The starting design is a nanobody (VHH) whose three CDR loops rest against a Streptomyces transcriptional regulator with an XRE-family helix-turn-helix domain. Nothing here was measured: all structures and effects on binding are computed predictions. Residues are numbered sequentially along each chain, not by an antibody scheme.

Target: MKMRAARRTARLTQQQLADRIECEVKSISRWENGYRAPDLNDLIRIADALGVPLADLVRDPAAGAGDPPAAGR

Starting design: QVQLVESGGGLVQVGGSLRLSCVVSGSIRFLGRVGWYRQAPGKRREMVADIFGGDETKYAGSVKGRFTISRDNAKKTSYLQMNNVKPEDTGVYYCRLQRALEYWGQGTQVTVSS

Structure prediction before any mutation:
Amino acid sequence: MKMRAARRTARLTQQQLADRIECEVKSISRWENGYRAPDLNDLIRIADALGVPLADLVRDPAAGAGDPPAAGR
Amino acid sequence: QVQLVESGGGLVQVGGSLRLSCVVSGSIRFLGRVGWYRQAPGKRREMVADIFGGDETKYAGSVKGRFTISRDNAKKTSYLQMNNVKPEDTGVYYCRLQRALEYWGQGTQVTVSS
């Protein structure tokens, strides 16, 4: 949630973000959709690429909770 | 480490133009969000212009149409083009690089004289 909003505010596509942090676009998608929680190093790389404070990403349930979206995975 | 150095400040006549530069050094591959701020004597530092990771820009109302912010990622440099300057543009101009942490330059003085 916060990651997607921050990415869109920065006017970056998922592919552009993936290119900046040198990861596969599917990693961005999984993080934004809550299928996988990014670790601290991932969060720093994301914050650097988006130009946002690390704190903007840390309290997002998808970014820090470790829980996937609702059941049905 | 990341360091920011502003340059291009100086004395400029009312109605004139000046181009400020902010060069970013250190182990980074790109500039994300860059902002330019200014502080006049006795006033709080205020935002002048902001450029986001994409191409979106935002400006303070007092400079809209007169100033243009830009970014050259290859040179790790942001520019502030100041046109049609006014006395109220006098102040110290700072660049701000927002990454996971924020970084500020030392500032460059702009003085608008009549």
């Amino acid at each position: 949630m916060k990651m997607r909003a921050a990415r869109r505010t920065a006017r970056l596509t998922q592919q552009q973000l993936a290119d900046r942090i040198e990861c596969e676009v599917k990693s961005i998608s999984r993080w934004e959709n809550g299928y996988r929680a990014p670790d601290l190093n991932d969060l720093i790389r994301i914050a650097d690429a988006l130009g946002v404070p690390l704190a903007d990403l840390v309290r997002d349930p998808a970014a820090g909770a470790g829980d996937p979206p609702a059941a049905g995975r | 480490q990341v360091q920011l150095v502003e340059s291009g400040g100086g004395l400029v006549q009312v109605g004139g133009s000046l181009r400020l530069s902010c060069v970013v050094s250190g182990s980074i591959r790109f500039l994300g969000r860059v902002g330019w701020y200014r502080q006049a004597p006795g006033k709080r530092r205020e935002m002048v212009a902001d450029i986001f990771g994409g191409d979106e820009t935002k400006y303070a109302g007092s400079v809209k149409g007169r100033f243009t912010i830009s970014r050259d990622n290859a040179k790790k440099t942001s520019y502030l083009q100041m046109n049609n300057v006014k006395p109220e543009d006098t102040g110290v101009y700072y660049c701000r690089l927002q990454r996971a942490l924020e970084y500020w330059g030392q500032g460059t003085q702009v003085t608008v004289s009549s």

In CDR1, binder R29 hydrogen-bonds to the backbone of target R20 and lies against E22, F30 rests on R20, D48 and A49, and R33 meets G51. CDR2 reaches target A10, R11 and R20, while CDR3 covers D48 and the stretch from G51 to L54. Each trial is compared with the reference, the best design up to that point.

Trial 1 makes the mutation A100T in CDR3, where the alanine backbone hydrogen-bonds to target D48 and to the backbone of L54. The variant is predicted to bind worse than the reference. It has no reliable pose, so the cause is unclear, though a branched side chain may fit poorly in this arrangement.

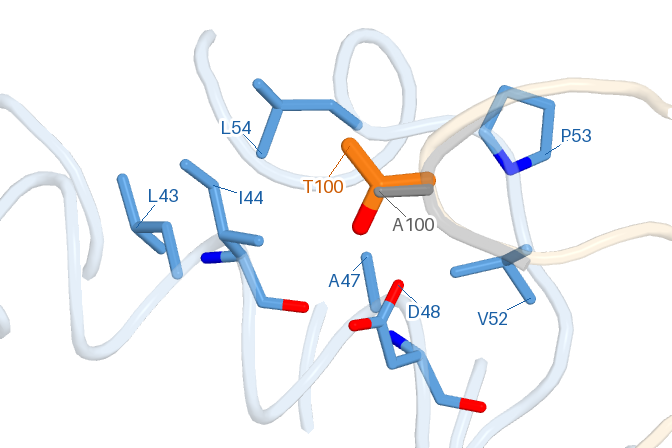
A100T near target D48 and L54, with the old side chain gray, the new one orange and target residues blue. Dashes in these pictures mark polar contacts in a single prediction; the discussion ignores those that don't recur across predictions.

Trial 2 combines G53Y, R99I and A100P. The backbone of binder G53 bonds to target R20, R99 forms a salt bridge with D48, and A100 bonds to D48 and L54. With these in place, predicted binding is weaker. No placement is dependable. Proline lacks a backbone NH and tyrosine adds bulk, but neither can be singled out.

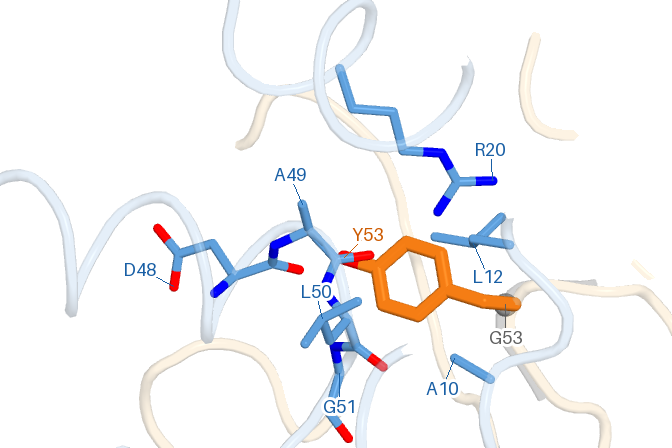
G53Y near target A10, R20 and L50.

Trial 3 introduces E56K, R99K and A100Q. Binder E56 and R99 form salt bridges with target R11 and D48, respectively, beside the backbone bonds of A100. Predicted affinity goes down, and the pose is uncertain. Placing lysine beside R11 could add repulsion to the effects of the other mutations.

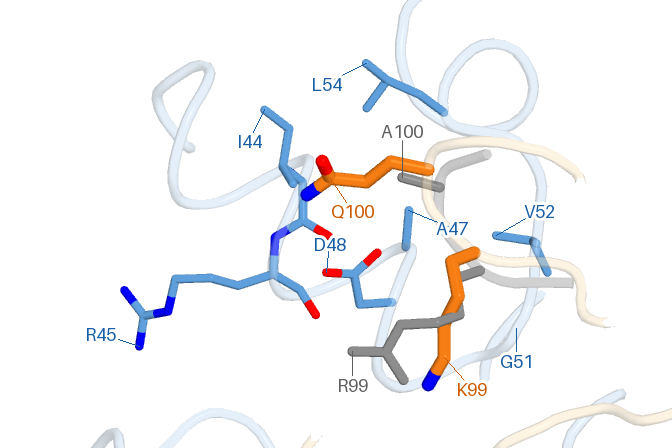
A100Q and R99K near target D48 and L54.

Trial 4 tests Q98N, shortening a CDR3 side chain that lies against target G51, V52 and P53. The net result is poorer predicted binding. The complex is not reliably placed; asparagine may be too short to cover this patch.

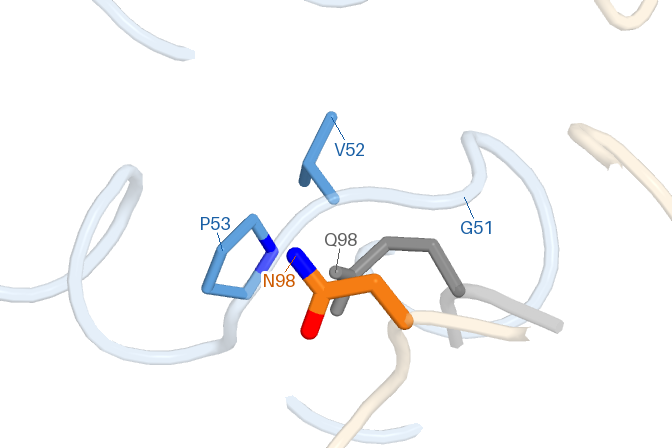
Q98N near target G51, V52 and P53.

Trial 5 combines F52W, E56I and A100T. Binder F52 grazes target T9 and A10, E56 pairs with R11, and A100 bonds to D48 and L54. This variant is predicted to bind better and becomes the reference.

The pose shifts. W52 brushes target L50 and G51, and I56 lies against A10 and R11 without a salt bridge. T100 loses the L54 bond but holds D48 through both backbone and side chain. Binder R33 and G53 gain hydrogen bonds to the backbones of G51 and L50, respectively, while R29 loses its bond to R20 and Q98 leaves G51 and V52. Since A100T alone was unfavorable, any benefit from it presumably depends on the accompanying mutations.

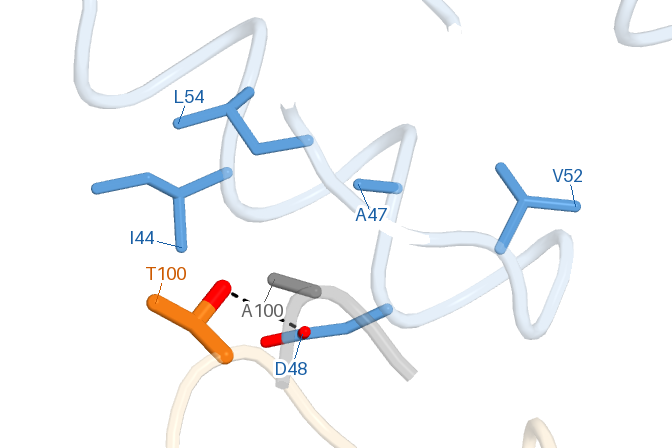
A100T near target A47, D48 and L54.

Trial 6 introduces G32R, R33Y and G54Y. Binder G32 skims target D48 through G51, R33 bonds to the G51 backbone, and G54 makes a backbone hydrogen bond with A10. With these in place, predicted binding is far weaker. No trustworthy pose emerges. Crowding at the glycine sites and loss of the arginine are both plausible causes.

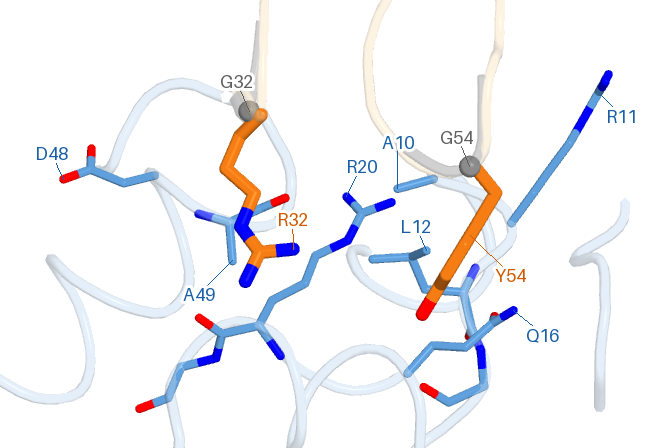
G54Y and G32R near target A10, R20 and D48.

Trial 7 tests W52S, replacing a CDR2 tryptophan that only lightly touches target L50 and G51. Predicted affinity falls sharply, and the pose becomes uncertain. Such slight contact does not explain the loss, though the large ring may help support the loop.

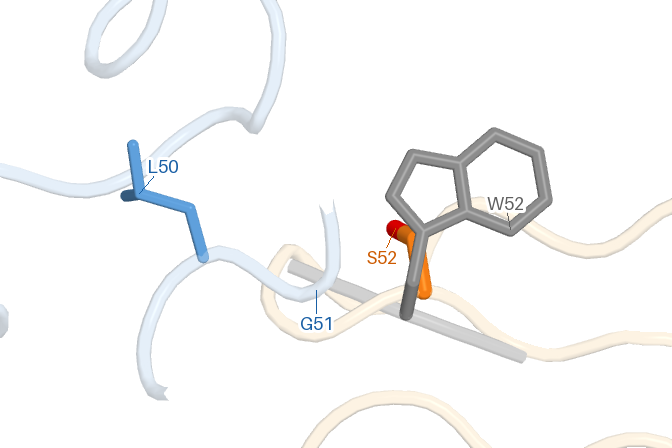
W52S near target L50 and G51.

Trial 8 makes R99K alone, at the arginine that forms a salt bridge with target D48. The result is poorer predicted binding. Lysine still lies against D48 but makes no bridge, so it may bring a charge into the interface without adequate compensation.

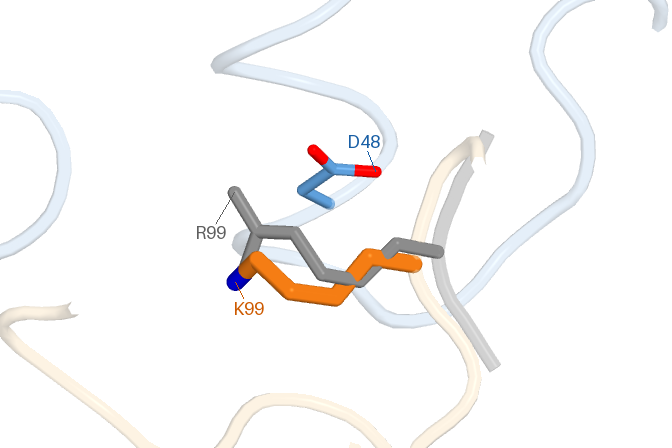
R99K beside target D48.

Trial 9 tests G32D at the CDR1 glycine skimming target D48 through G51. The variant is predicted to bind about as well as the reference, which stays unchanged. Aspartate settles against D48 and A49, while binder G53 loses its backbone bond to L50. The gain and loss may offset each other.

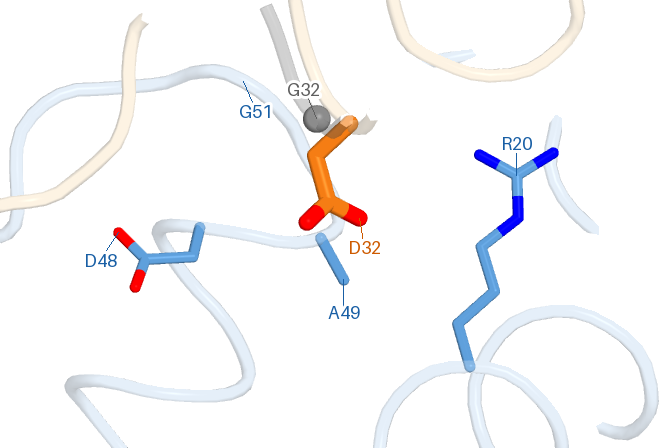
G32D near target D48 and A49.

Trial 10 makes F30Y, at a ring that now rests on target R20. With tyrosine in place, predicted binding is about the same, and the mutation is not kept. The ring still lies on R20, and its hydroxyl appears to add nothing.

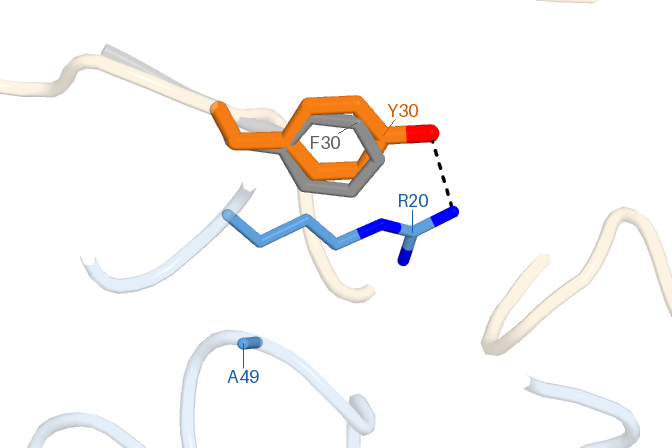
F30Y near target R20 and A49.

Trial 11 combines G32I, G54L and I56A. Binder G32 lies near target D48 through G51, G54 bonds to A10, and I56 covers A10 and R11. Predicted affinity drops steeply. Without a dependable pose, crowding at the former glycines cannot be separated from lost isoleucine contact.

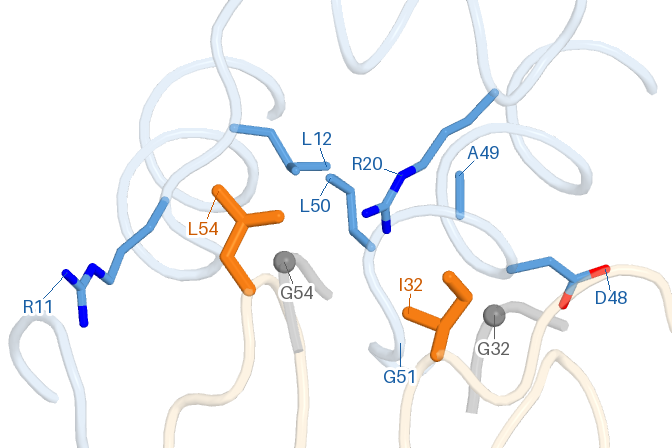
G32I and G54L near target R11, R20 and D48.

Trial 12 tests K58N, at a CDR2 position with no persistent target contact. The outcome is improved predicted binding, and the variant becomes the reference. N58 makes no steady contact either, but binder W52 now rests against target T9, A10 and V52. The effect is probably indirect, perhaps through better seating of the loop.

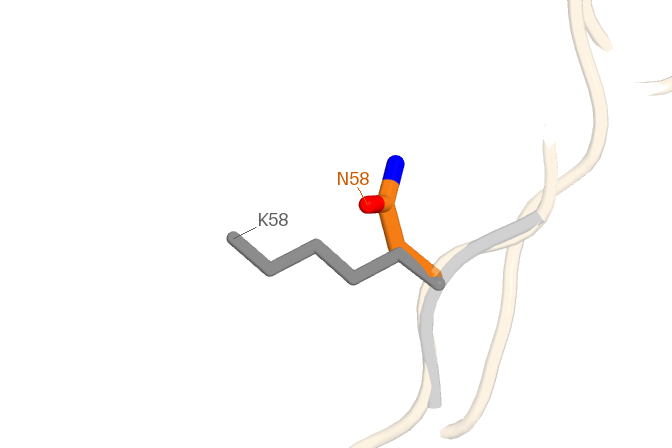
K58N, with no target residue close enough to be drawn.

Trial 13 makes R33E, at the arginine that lies against target G51 and hydrogen-bonds to its backbone. The variant is predicted to bind far worse and has no reliable pose. Glutamate is shorter and cannot donate a hydrogen bond to a backbone carbonyl, which may account for the loss.

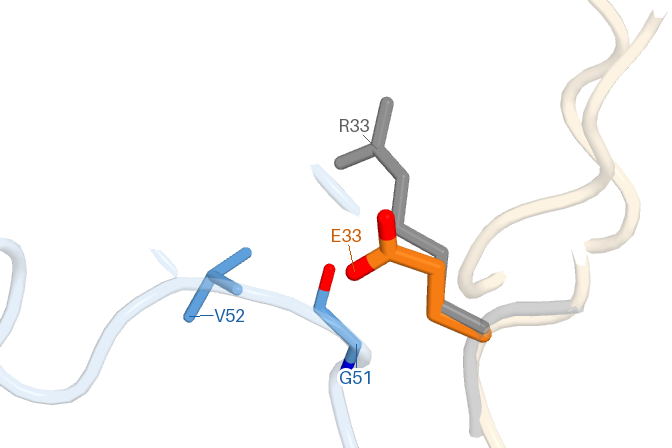
R33E near target G51 and V52.

Trial 14 introduces R33H, R99K and T100L. Binder R33 engages target G51, while R99 and T100 both hold D48. With these in place, predicted binding is much weaker, and the placement is uncertain. R99K was already unfavorable alone, and losing the threonine hydroxyl and the reach of R33 may compound it.

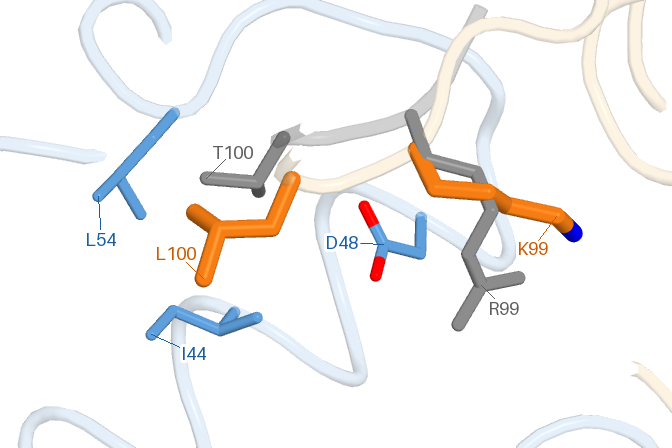
T100L and R99K near target I44, D48 and L54.

Trial 15 combines R29Y, G53Y and T100L. Binder R29 now forms a salt bridge with target E22, the G53 backbone bonds to R20 and L50, and T100 bonds to D48. Predicted affinity goes down markedly. No pose is dependable, and each mutation could disturb a separate polar anchor.

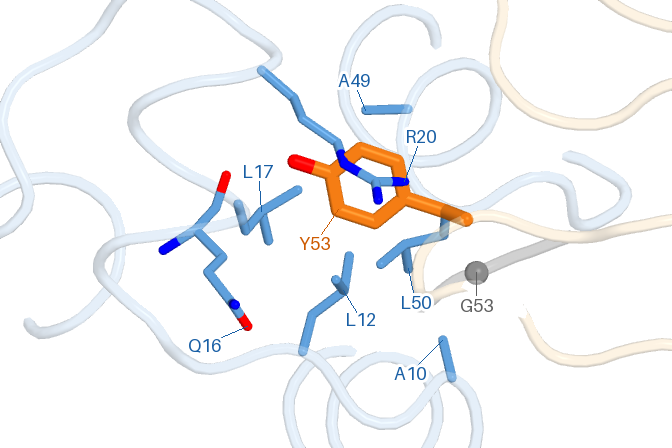
G53Y near target R20, A49 and L50.

Trial 16 introduces F30W, G32I and T100M. Binder F30 rests on target R20, G32 skims D48 through G51, and T100 bonds to D48. The net result is much poorer predicted binding, without a reliable pose. Added bulk in CDR1, loss of the hydroxyl, or both may be responsible.

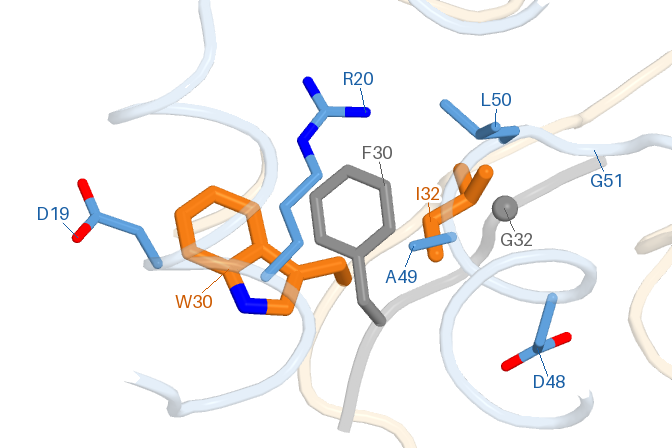
G32I and F30W near target R20, D48 and A49.

Trial 17 combines F30L, R33H and G54S, at binder residues that contact target R20, G51 and A10, respectively. The variant is predicted to bind far worse, and its position is unresolved. Even serine may strain a loop built around glycine, but the CDR1 mutations could equally be the cause.

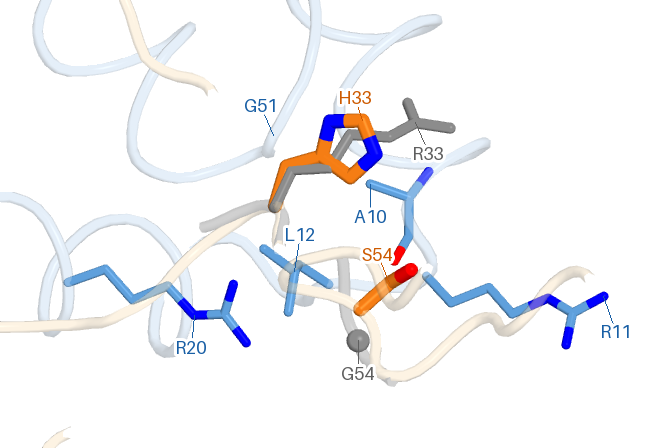
G54S and R33H near target A10, R11 and G51.

Trial 18 tests R99L, again at the arginine paired with target D48. With leucine in place, predicted binding is far stronger, and the variant becomes the reference. L99 lies against D48 with no salt bridge. Since lysine also lost the bridge but fared worse, a compact nonpolar side chain may suit this site better than a long charged one, with T100 still supplying hydrogen bonds to D48.

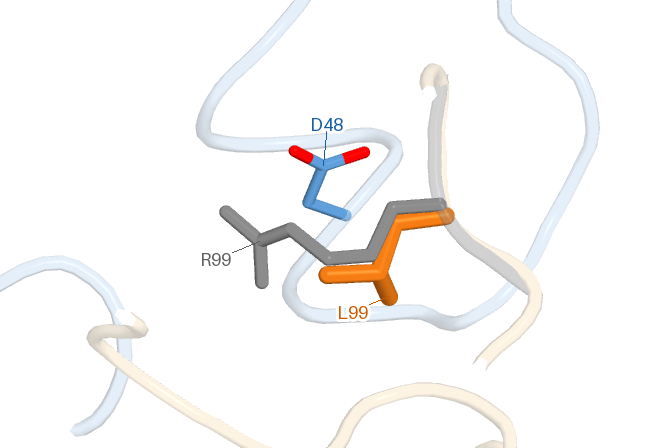
R99L beside target D48.

The best design overall is that of trial 18, carrying F52W, E56I, K58N, R99L and A100T. It is predicted to bind far better than the starting design, and its interface is modelled with confidence.

Final design: QVQLVESGGGLVQVGGSLRLSCVVSGSIRFLGRVGWYRQAPGKRREMVADIWGGDITNYAGSVKGRFTISRDNAKKTSYLQMNNVKPEDTGVYYCRLQLTLEYWGQGTQVTVSS

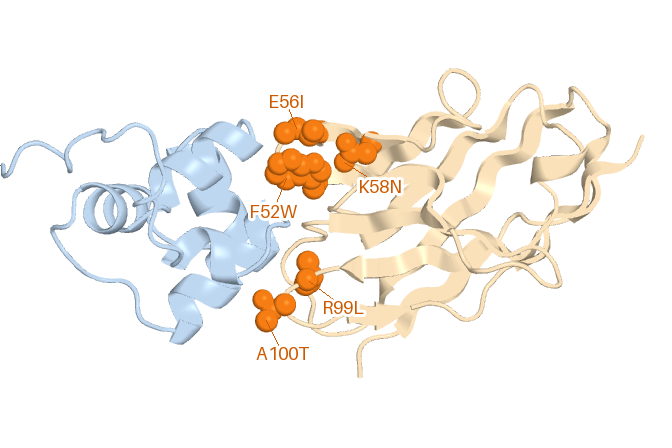
The whole final complex, with the target pale blue, the binder pale orange and side chains that differ from the start as orange spheres.

For this target, the predictions favor close backbone contact flanked by nonpolar side chains. In CDR2, binder G53 bonds to target R20 and L50, and G54 to A10. Glycine is the safer choice at both, although replacements were tried only in combinations. Position 52 favors a large aromatic residue against T9, A10 and V52, I56 covers A10 and R11, and asparagine is preferred to lysine at 58. At target D48, the favored pairing is leucine at binder 99 with a hydrogen-bonding threonine at 100, the latter only in the context of the CDR2 mutations.

In CDR1, the predictions favor R33 against target G51 and accept either phenylalanine or tyrosine at 30 against R20, while R29 pairs with E22. Like charges remain close, binder R29 to target R45 and framework R71 to R20, with unknown effect. The predictions argue against serine at 52, glutamate at 33, lysine at 99, and combinations that put bulky residues at 32, 53 or 54 or large nonpolar ones at 100.